# Binder Side Chains at an Acidic Helix-and-Loop Site on a Rubisco LSMT Domain

The target is a Rubisco LSMT substrate-binding domain-containing protein from Aphanomyces. The site used here poses a mixed chemical problem. One face of a helix presents several glutamates interspersed with greasy residues, and the loop that follows offers exposed backbone, small residues and an aspartate. A binder must therefore answer negative charge, cover hydrophobic surface and fit closely against a loop, all within one small interface. The binder is a 68-residue miniprotein.

The effects reported here are computed: a structure prediction model's view of the interface, not a laboratory assay, decides each one, and whether any design really binds is unknown.

Target sequence: MVHYAVAGCVDHSDFTICERLLDIMSTALPDITVEKEPVSHERWQNRVLELAQLHGFSPIGKRDLKIAQVLVWRVGRLVAHRAEEFELYVVETYGLALDLDKVQVEAYTQANARALAGDGTDKDSKQSITEKTIID

Starting binder sequence: MSEEERLKYLKQAIWYYKSALRYGYSEEFKALAFRFIRAVGSGKASLEEAIAFNRRLFEALQEEKRRR

The two are predicted to dock like this:
Amino acid sequence: MVHYAVAGCVDHSDFTICERLLDIMSTALPDITVEKEPVSHERWQNRVLELAQLHGFSPIGKRDLKIAQVLVWRVGRLVAHRAEEFELYVVETYGLALDLDKVQVEAYTQANARALAGDGTDKDSKQSITEKTIID
Amino acid sequence: MSEEERLKYLKQAIWYYKSALRYGYSEEFKALAFRFIRAVGSGKASLEEAIAFNRRLFEALQEEKRRR
Repeated sequence: MVHYAVAGCVDHSDFTICERLLDIMSTALPDITVEKEPVSHERWQNRVLELAQLHGFSPIGKRDLKIAQVLVWRVGRLVAHRAEEFELYVVETYGLALDLDKVQVEAYTQANARALAGDGTDKDSKQSITEKTIID
Repeated sequence: MSEEERLKYLKQAIWYYKSALRYGYSEEFKALAFRFIRAVGSGKASLEEAIAFNRRLFEALQEEKRRR
């Protein structure tokens, strides 16, 4: 059983790409579990610092933390802080790759951002349903 | 394409991409290599498409070497 966690700025495609890759991974490999934390743009920089300190593991410097839009980790070990970095990791480790084009990534990013905004207060979240996430 | 063929071309695609990182090839070459990785890794590429990608990258690699 291998557990991955992802947190990211919900407005940024890096989070969408990593989220999709983790879904592909957990679907193809039943022993993989995934924890996801979409974060609003406003709270993301604070959350990055909290996560880096909480897990006590970061090979990246302060500049990399300031520009990171996503963090993917397992068992207190940072796996990636950029979507491209995670994509390479996934293909090398599991032989799996992103199956979305740029338009699809942008559409999913907007859907994720709307869902988070609706979850926060009074927005109706039913219209952002995820049943159409089939890629093929 | 068979899984064996997919993994063969995937390994080749990764090699092109890592070569671009190691030797500082152009952004155009690096992007082409990454597209090859995605096409084969996602399972969307046919054998014919993988062969075409590989040929394009081989030719682009020779051009990168000439520019140096």

In the starting model, two binder helices and a short loop meet the target. From binder helix 1, Arg6 hydrogen-bonds to the backbone of target Gly95, Leu10 and Ile14 cover target Val91 and its neighbors, Tyr17 reaches target Glu84 and Leu88, and Lys18 pairs with target Glu92. From helix 2, Phe34 lies against target Glu84 and Glu87, Ile37 meets Val91, Arg38 pairs with Glu87, and Ser42 sits beside Asp99. Lys44, in the loop after helix 2, also reaches Asp99. This design is the first template.

## 1. Phe34 to Tyr

Within the binder, the Phe34 to Tyr change is predicted to decrease affinity for the target. In the template, Phe34 on helix 2 rests against target Glu84 and Glu87. With Tyr34, the model no longer places the interface with confidence, so no replacement contact can be read. The added hydroxyl probably fits poorly in this spot. The template is unchanged.

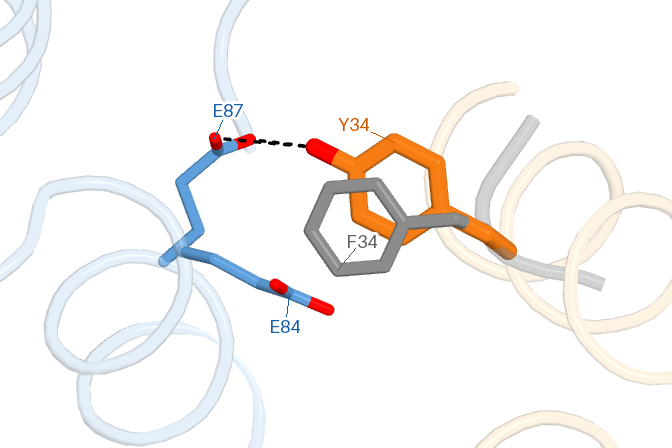
Close-up of Phe34 to Tyr, with the old side chain in gray, the new one in orange and target Glu84 and Glu87 in blue. Each close-up shows one of several predicted models, with close polar atoms joined by dashes; the text counts only contacts that most of the models share.

## 2. Gly41 to Ala

Modeling suggests that, upon Gly41 to Ala, the binder loses a great deal of affinity for the target. Gly41, on helix 2, comes only marginally close to target Gly95, Leu96 and Ala97. The mutant has no reliable predicted pose. Even one methyl group may be too much bulk where the helix passes the loop. Gly41 stays in the template.

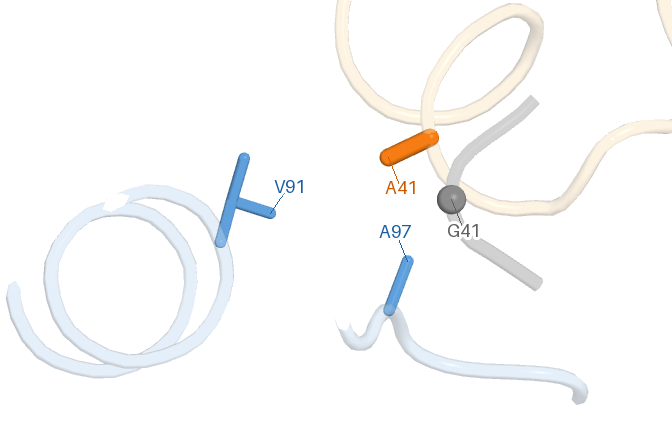
Close-up of Gly41 to Ala, with target Val91 and Ala97 drawn.

## 3. Arg38 to Lys

The Arg38 to Lys change seems to hurt badly, by prediction. Arg38 on helix 2 forms a salt bridge with target Glu87. Lysine keeps the positive charge, yet the modelled complex loses its definite arrangement. Charge alone therefore appears insufficient here; arginine's larger, flatter head group may matter. The template keeps Arg38.

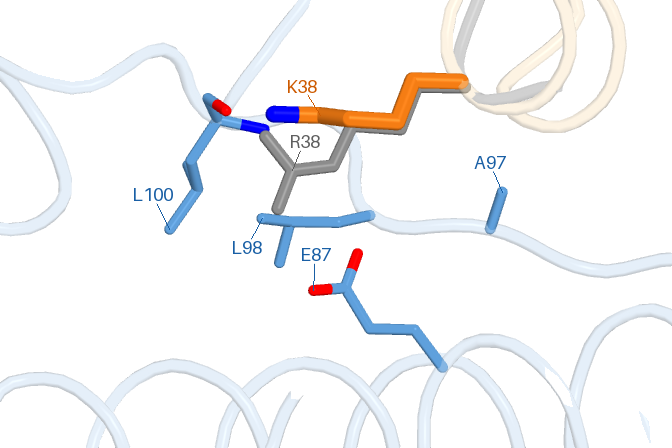
Close-up of Arg38 to Lys, laid onto the earlier design's pose, with target Glu87, Ala97, Leu98 and Leu100 drawn.

## 4. Ser42 to Asp

Introduced into the template, Ser42 to Asp produces a predicted loss in binding to the target. Ser42, near the end of helix 2, sits against target Asp99. The mutant's interface is no longer confidently placed. Aspartate is bulkier than serine and brings a negative charge towards another one, so repulsion is a plausible contributor. The change is not carried forward.

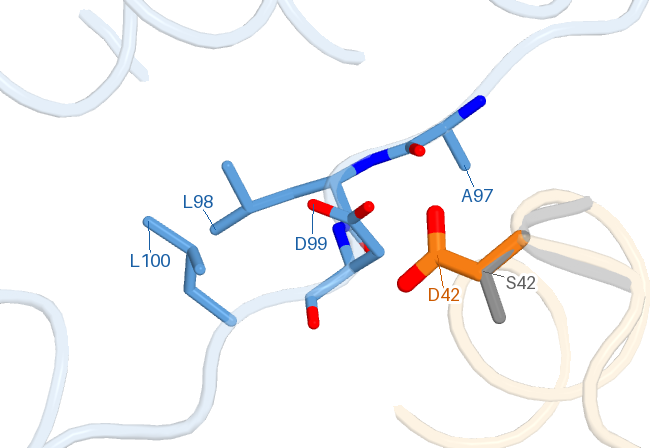
Close-up of Ser42 to Asp, laid onto the earlier design's pose, with target Ala97, Leu98, Asp99 and Leu100 drawn.

## 5. Ser42 to Trp

Ser42 to Trp yields a binder that, compared to the template, is predicted to grip the target much less firmly. The same small serine beside target Asp99 is replaced by the largest natural side chain, and the model cannot settle on a binding arrangement. Size is the likely problem, since this change adds no charge. Ser42 remains.

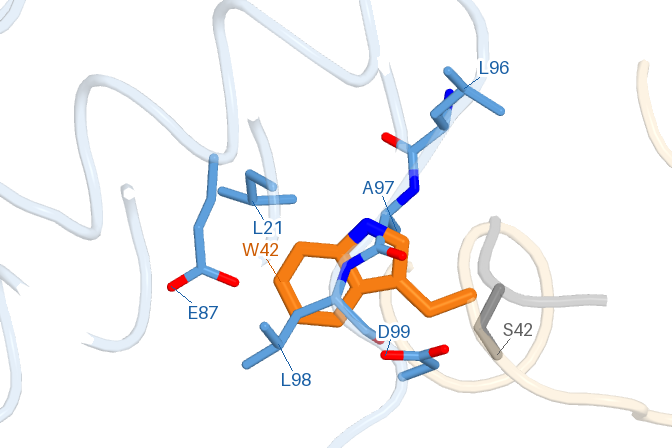
Close-up of Ser42 to Trp, laid onto the earlier design's pose, with target Leu21, Glu87, Leu96, Ala97, Leu98 and Asp99 drawn.

## 6. Tyr17 to Phe

What happens to predicted binding with Tyr17 to Phe is that it goes down. On helix 1, Tyr17 does two jobs: it hydrogen-bonds to target Glu84 and covers target Leu88. Phenylalanine keeps the aromatic ring but lacks the hydroxyl, so it cannot make that hydrogen bond. The mutant's pose is uncertain, and the missing polar group is the simplest explanation. Tyr17 stays.

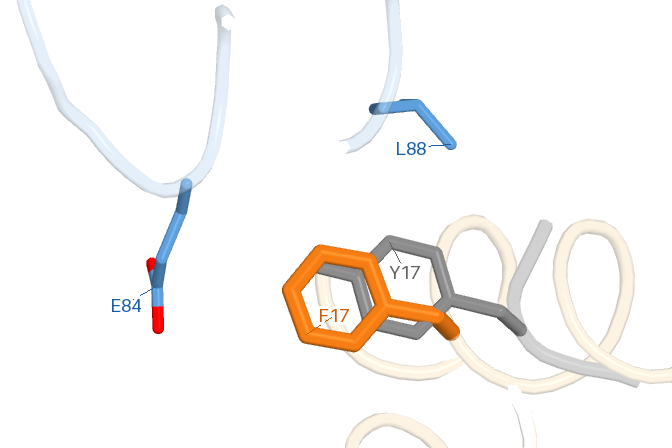
Close-up of Tyr17 to Phe, with target Glu84 and Leu88 drawn.

## 7. Phe34 to Leu

Within the binder, the Phe34 to Leu change is predicted to increase affinity for the target by a large margin. Leu34 still lies against target Glu84 and Glu87, as Phe34 did. Elsewhere on helix 2, binder Lys30 gains a salt bridge with target Glu84. The smaller, non-aromatic side chain may leave more room for that pairing. Leu34 enters the template.

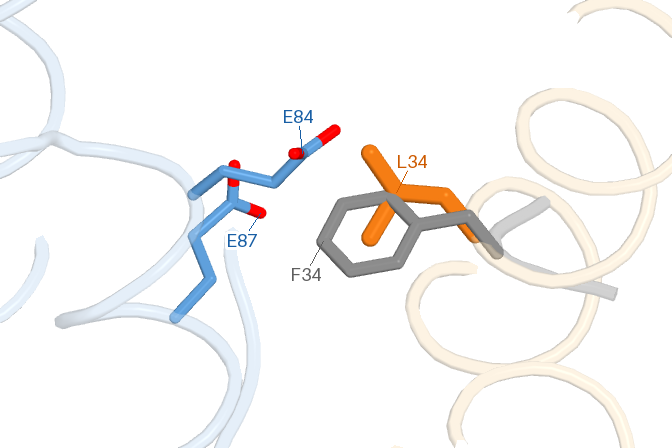
Close-up of Phe34 to Leu, with target Glu84 and Glu87 drawn.

## 8. Lys44 to Tyr

Modeling suggests that, upon Lys44 to Tyr, the binder loses much of its affinity for the target. In the loop after helix 2, the Lys44 side chain hydrogen-bonds to the backbone of target Asp99 and lies against that residue. Tyr44 keeps the close approach but not the hydrogen bond. Losing that bond, along with a positive charge near an aspartate, probably accounts for the drop. Lys44 stays.

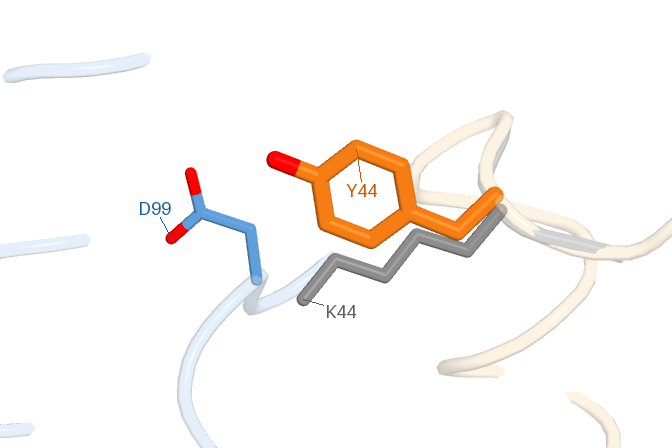
Close-up of Lys44 to Tyr, with target Asp99 drawn.

## 9. Lys30 to Arg

The Lys30 to Arg change seems to help greatly, by prediction. Lys30, on helix 2, forms a salt bridge with target Glu84 in the current template, and Arg30 forms the same one. The contact list is thus nearly unchanged. Arginine's broader charged group may hold the glutamate better, though the contacts do not prove it. Arg30 joins Leu34 in the template.

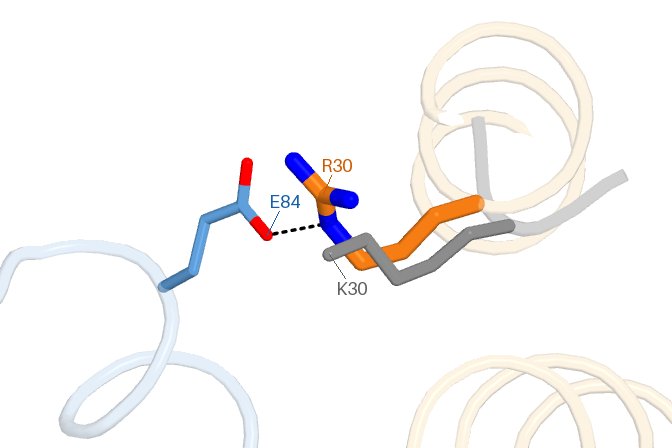
Close-up of Lys30 to Arg, with target Glu84 drawn.

## 10. Ser42 to Leu

Introduced into the template, Ser42 to Leu produces a large predicted loss in binding to the target. Serine's light contact with target Asp99 gives way to a bulkier, greasy side chain, and the predicted complex becomes indistinct. Leucine is uncharged, which again points to size as the likely obstacle. Ser42 is retained.

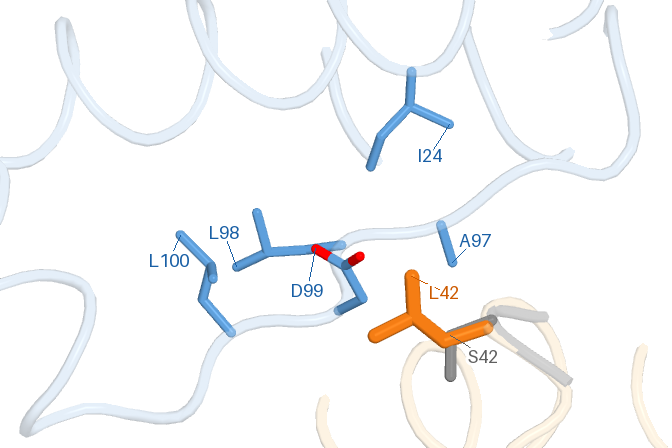
Close-up of Ser42 to Leu, laid onto the earlier design's pose, with target Ile24, Ala97, Leu98, Asp99 and Leu100 drawn.

## 11. Arg38 to Phe

Arg38 to Phe yields a binder that, compared to the template, is predicted to grip the target far less firmly. In this template Arg38 both pairs with target Glu87 and lies against target Leu98. Phenylalanine could offer a greasy surface but no charge for the glutamate, and no dependable pose results. The lost salt bridge is the likely cause. Arg38 stays.

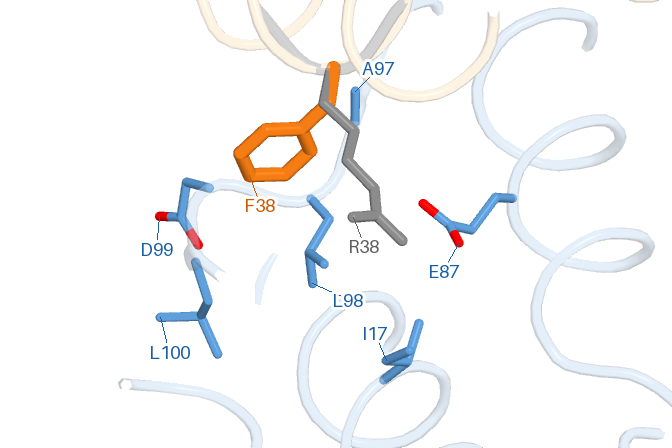
Close-up of Arg38 to Phe, laid onto the earlier design's pose, with target Ile17, Glu87, Ala97, Leu98, Asp99 and Leu100 drawn.

## 12. Arg38 to Thr

What happens to predicted binding with Arg38 to Thr is that it goes sharply down. Threonine is short and uncharged, so it can neither pair with target Glu87 nor match arginine's reach towards target Leu98. The model again gives no trustworthy interface, which fits the loss of both charge and length. The template does not change.

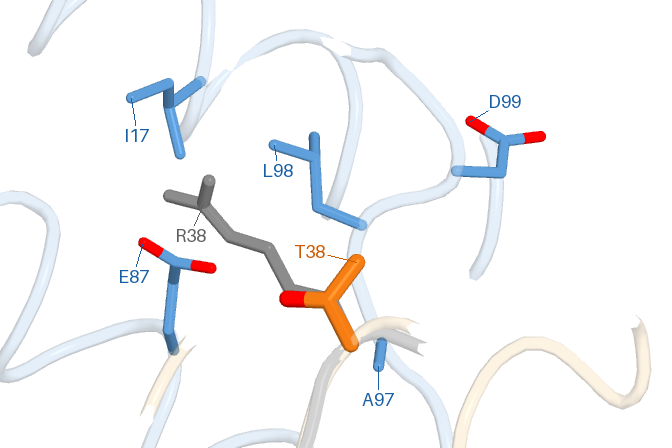
Close-up of Arg38 to Thr, laid onto the earlier design's pose, with target Ile17, Glu87, Ala97, Leu98 and Asp99 drawn.

## 13. Tyr17 to Asp

Within the binder, the Tyr17 to Asp change is predicted to decrease affinity for the target severely. The template's Tyr17 hydrogen-bonds to target Glu84 and covers Leu88. Aspartate removes the ring and sets a negative charge near a glutamate, and the modelled binding position becomes unclear. Repulsion and lost hydrophobic cover both plausibly contribute. Tyr17 is kept.

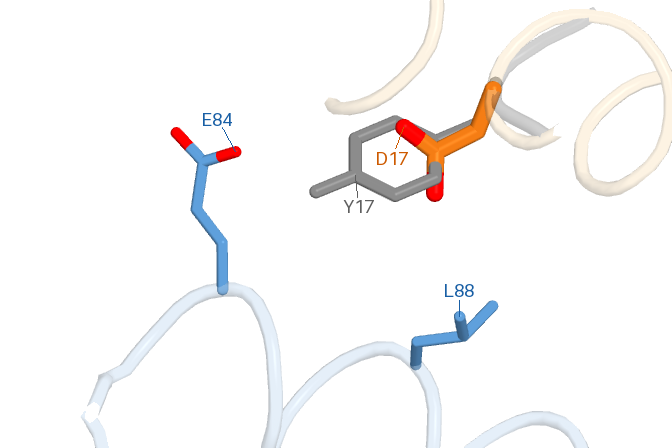
Close-up of Tyr17 to Asp, laid onto the earlier design's pose, with target Glu84 and Leu88 drawn.

## 14. Arg30 to Phe

Modeling suggests that, upon Arg30 to Phe, the binder loses a large share of its affinity for the target. Arg30 holds target Glu84 through a salt bridge, which an uncharged phenylalanine cannot form. The mutant has no clearly resolved interface, and the missing charge is the likely reason. Arg30 remains in the template.

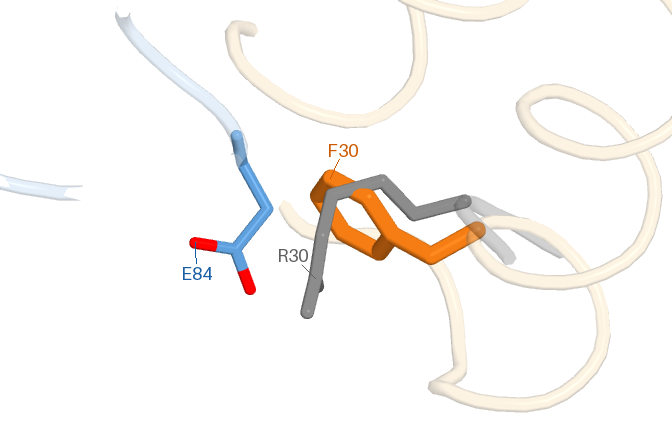
Close-up of Arg30 to Phe, with target Glu84 drawn.

## 15. Arg68 to Gln

The Arg68 to Gln change seems to help, by prediction. Residue 68 is the binder's last, and neither arginine nor glutamine there makes a steady contact with the target. The one recorded gain is distant: binder Leu10, on helix 1, now meets target Gly95. How the chain end would bring this about is not explained by the contacts. Gln68 enters the template alongside Leu34 and Arg30.

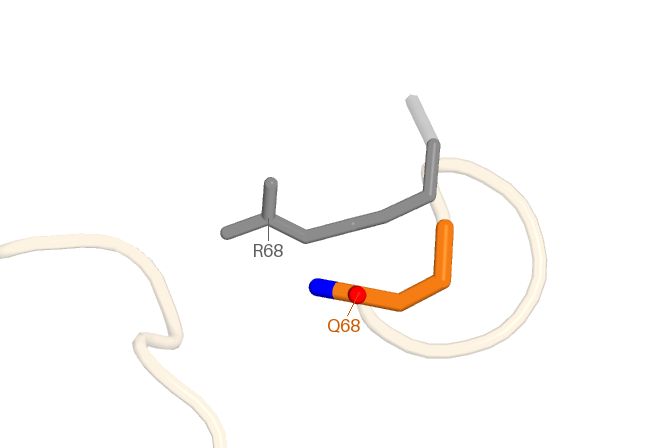
Close-up of Arg68 to Gln, with no target residue close enough to be drawn.

## 16. Ser42 to Glu

Introduced into the template, Ser42 to Glu produces a large predicted loss in binding to the target. Serine's place beside target Asp99 goes to a longer, negatively charged side chain, and the model finds no convincing pose. Both added bulk and like charges meeting could be responsible. Ser42 stays.

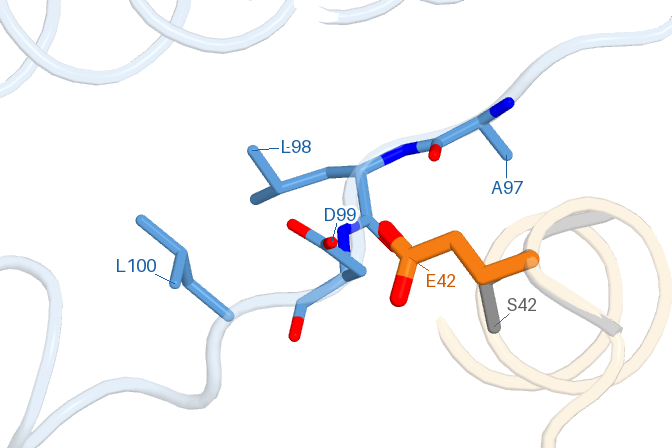
Close-up of Ser42 to Glu, laid onto the earlier design's pose, with target Ala97, Leu98, Asp99 and Leu100 drawn.

## 17. Ile37 to Tyr

Ile37 to Tyr yields a binder that, compared to the template, is predicted to grip the target much less firmly. Ile37, on helix 2, covers target Val91, one greasy side chain against another. Tyrosine is larger and carries a polar hydroxyl, and the interface is no longer confidently modelled. Poor fit against the valine is a reasonable inference. Ile37 is kept.

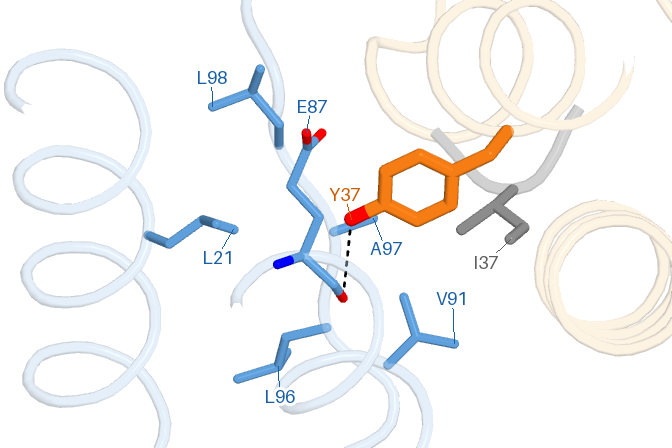
Close-up of Ile37 to Tyr, with target Leu21, Glu87, Val91, Leu96, Ala97 and Leu98 drawn.

## The resulting design

The overall best design is the template after Arg68 to Gln. It differs from the starting binder by Leu34, Arg30 and Gln68, and is predicted to bind far better than that binder, with a confidently modelled interface.

Final binder sequence: MSEEERLKYLKQAIWYYKSALRYGYSEEFRALALRFIRAVGSGKASLEEAIAFNRRLFEALQEEKRRQ

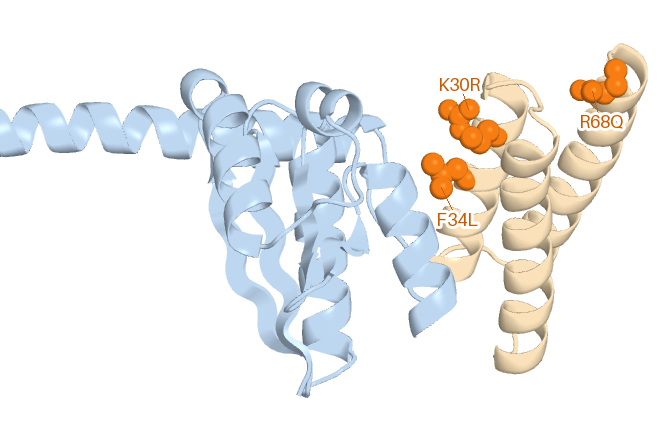
The whole final complex, with the target in pale blue, the binder in pale orange and the side chains that differ from the start as orange spheres.

## What this target wants from a binder

The predictions favor positive charge opposite the target's helix glutamates, with arginine the better carrier where it was compared with lysine. At position 38, facing Glu87, Lys, Phe and Thr all fall far short of Arg. At position 30, facing Glu84, Arg is preferred to Lys, and Phe fails. Position 17 favors tyrosine, which combines a ring over Leu88 with a hydroxyl for Glu84; neither Phe nor Asp replaces it.

Greasy positions need the right shape as well as the right character. Position 34 favors leucine over phenylalanine, and tyrosine is worse than phenylalanine. Position 37 favors isoleucine over tyrosine against Val91. Leu10 and Ile14 also cover this patch, but neither was varied.

Near the loop, the predictions favor small residues on helix 2: glycine at 41 and serine at 42, where Asp, Glu, Leu and Trp all lose. Lysine at 44 is favored over tyrosine for its hydrogen bond to the backbone of Asp99. The features to avoid are added bulk at 41 and 42, negative charge facing the acidic residues, and loss of the arginines at 30 and 38. The benefit of Gln68 is predicted but unexplained, so it is weak ground for a general rule.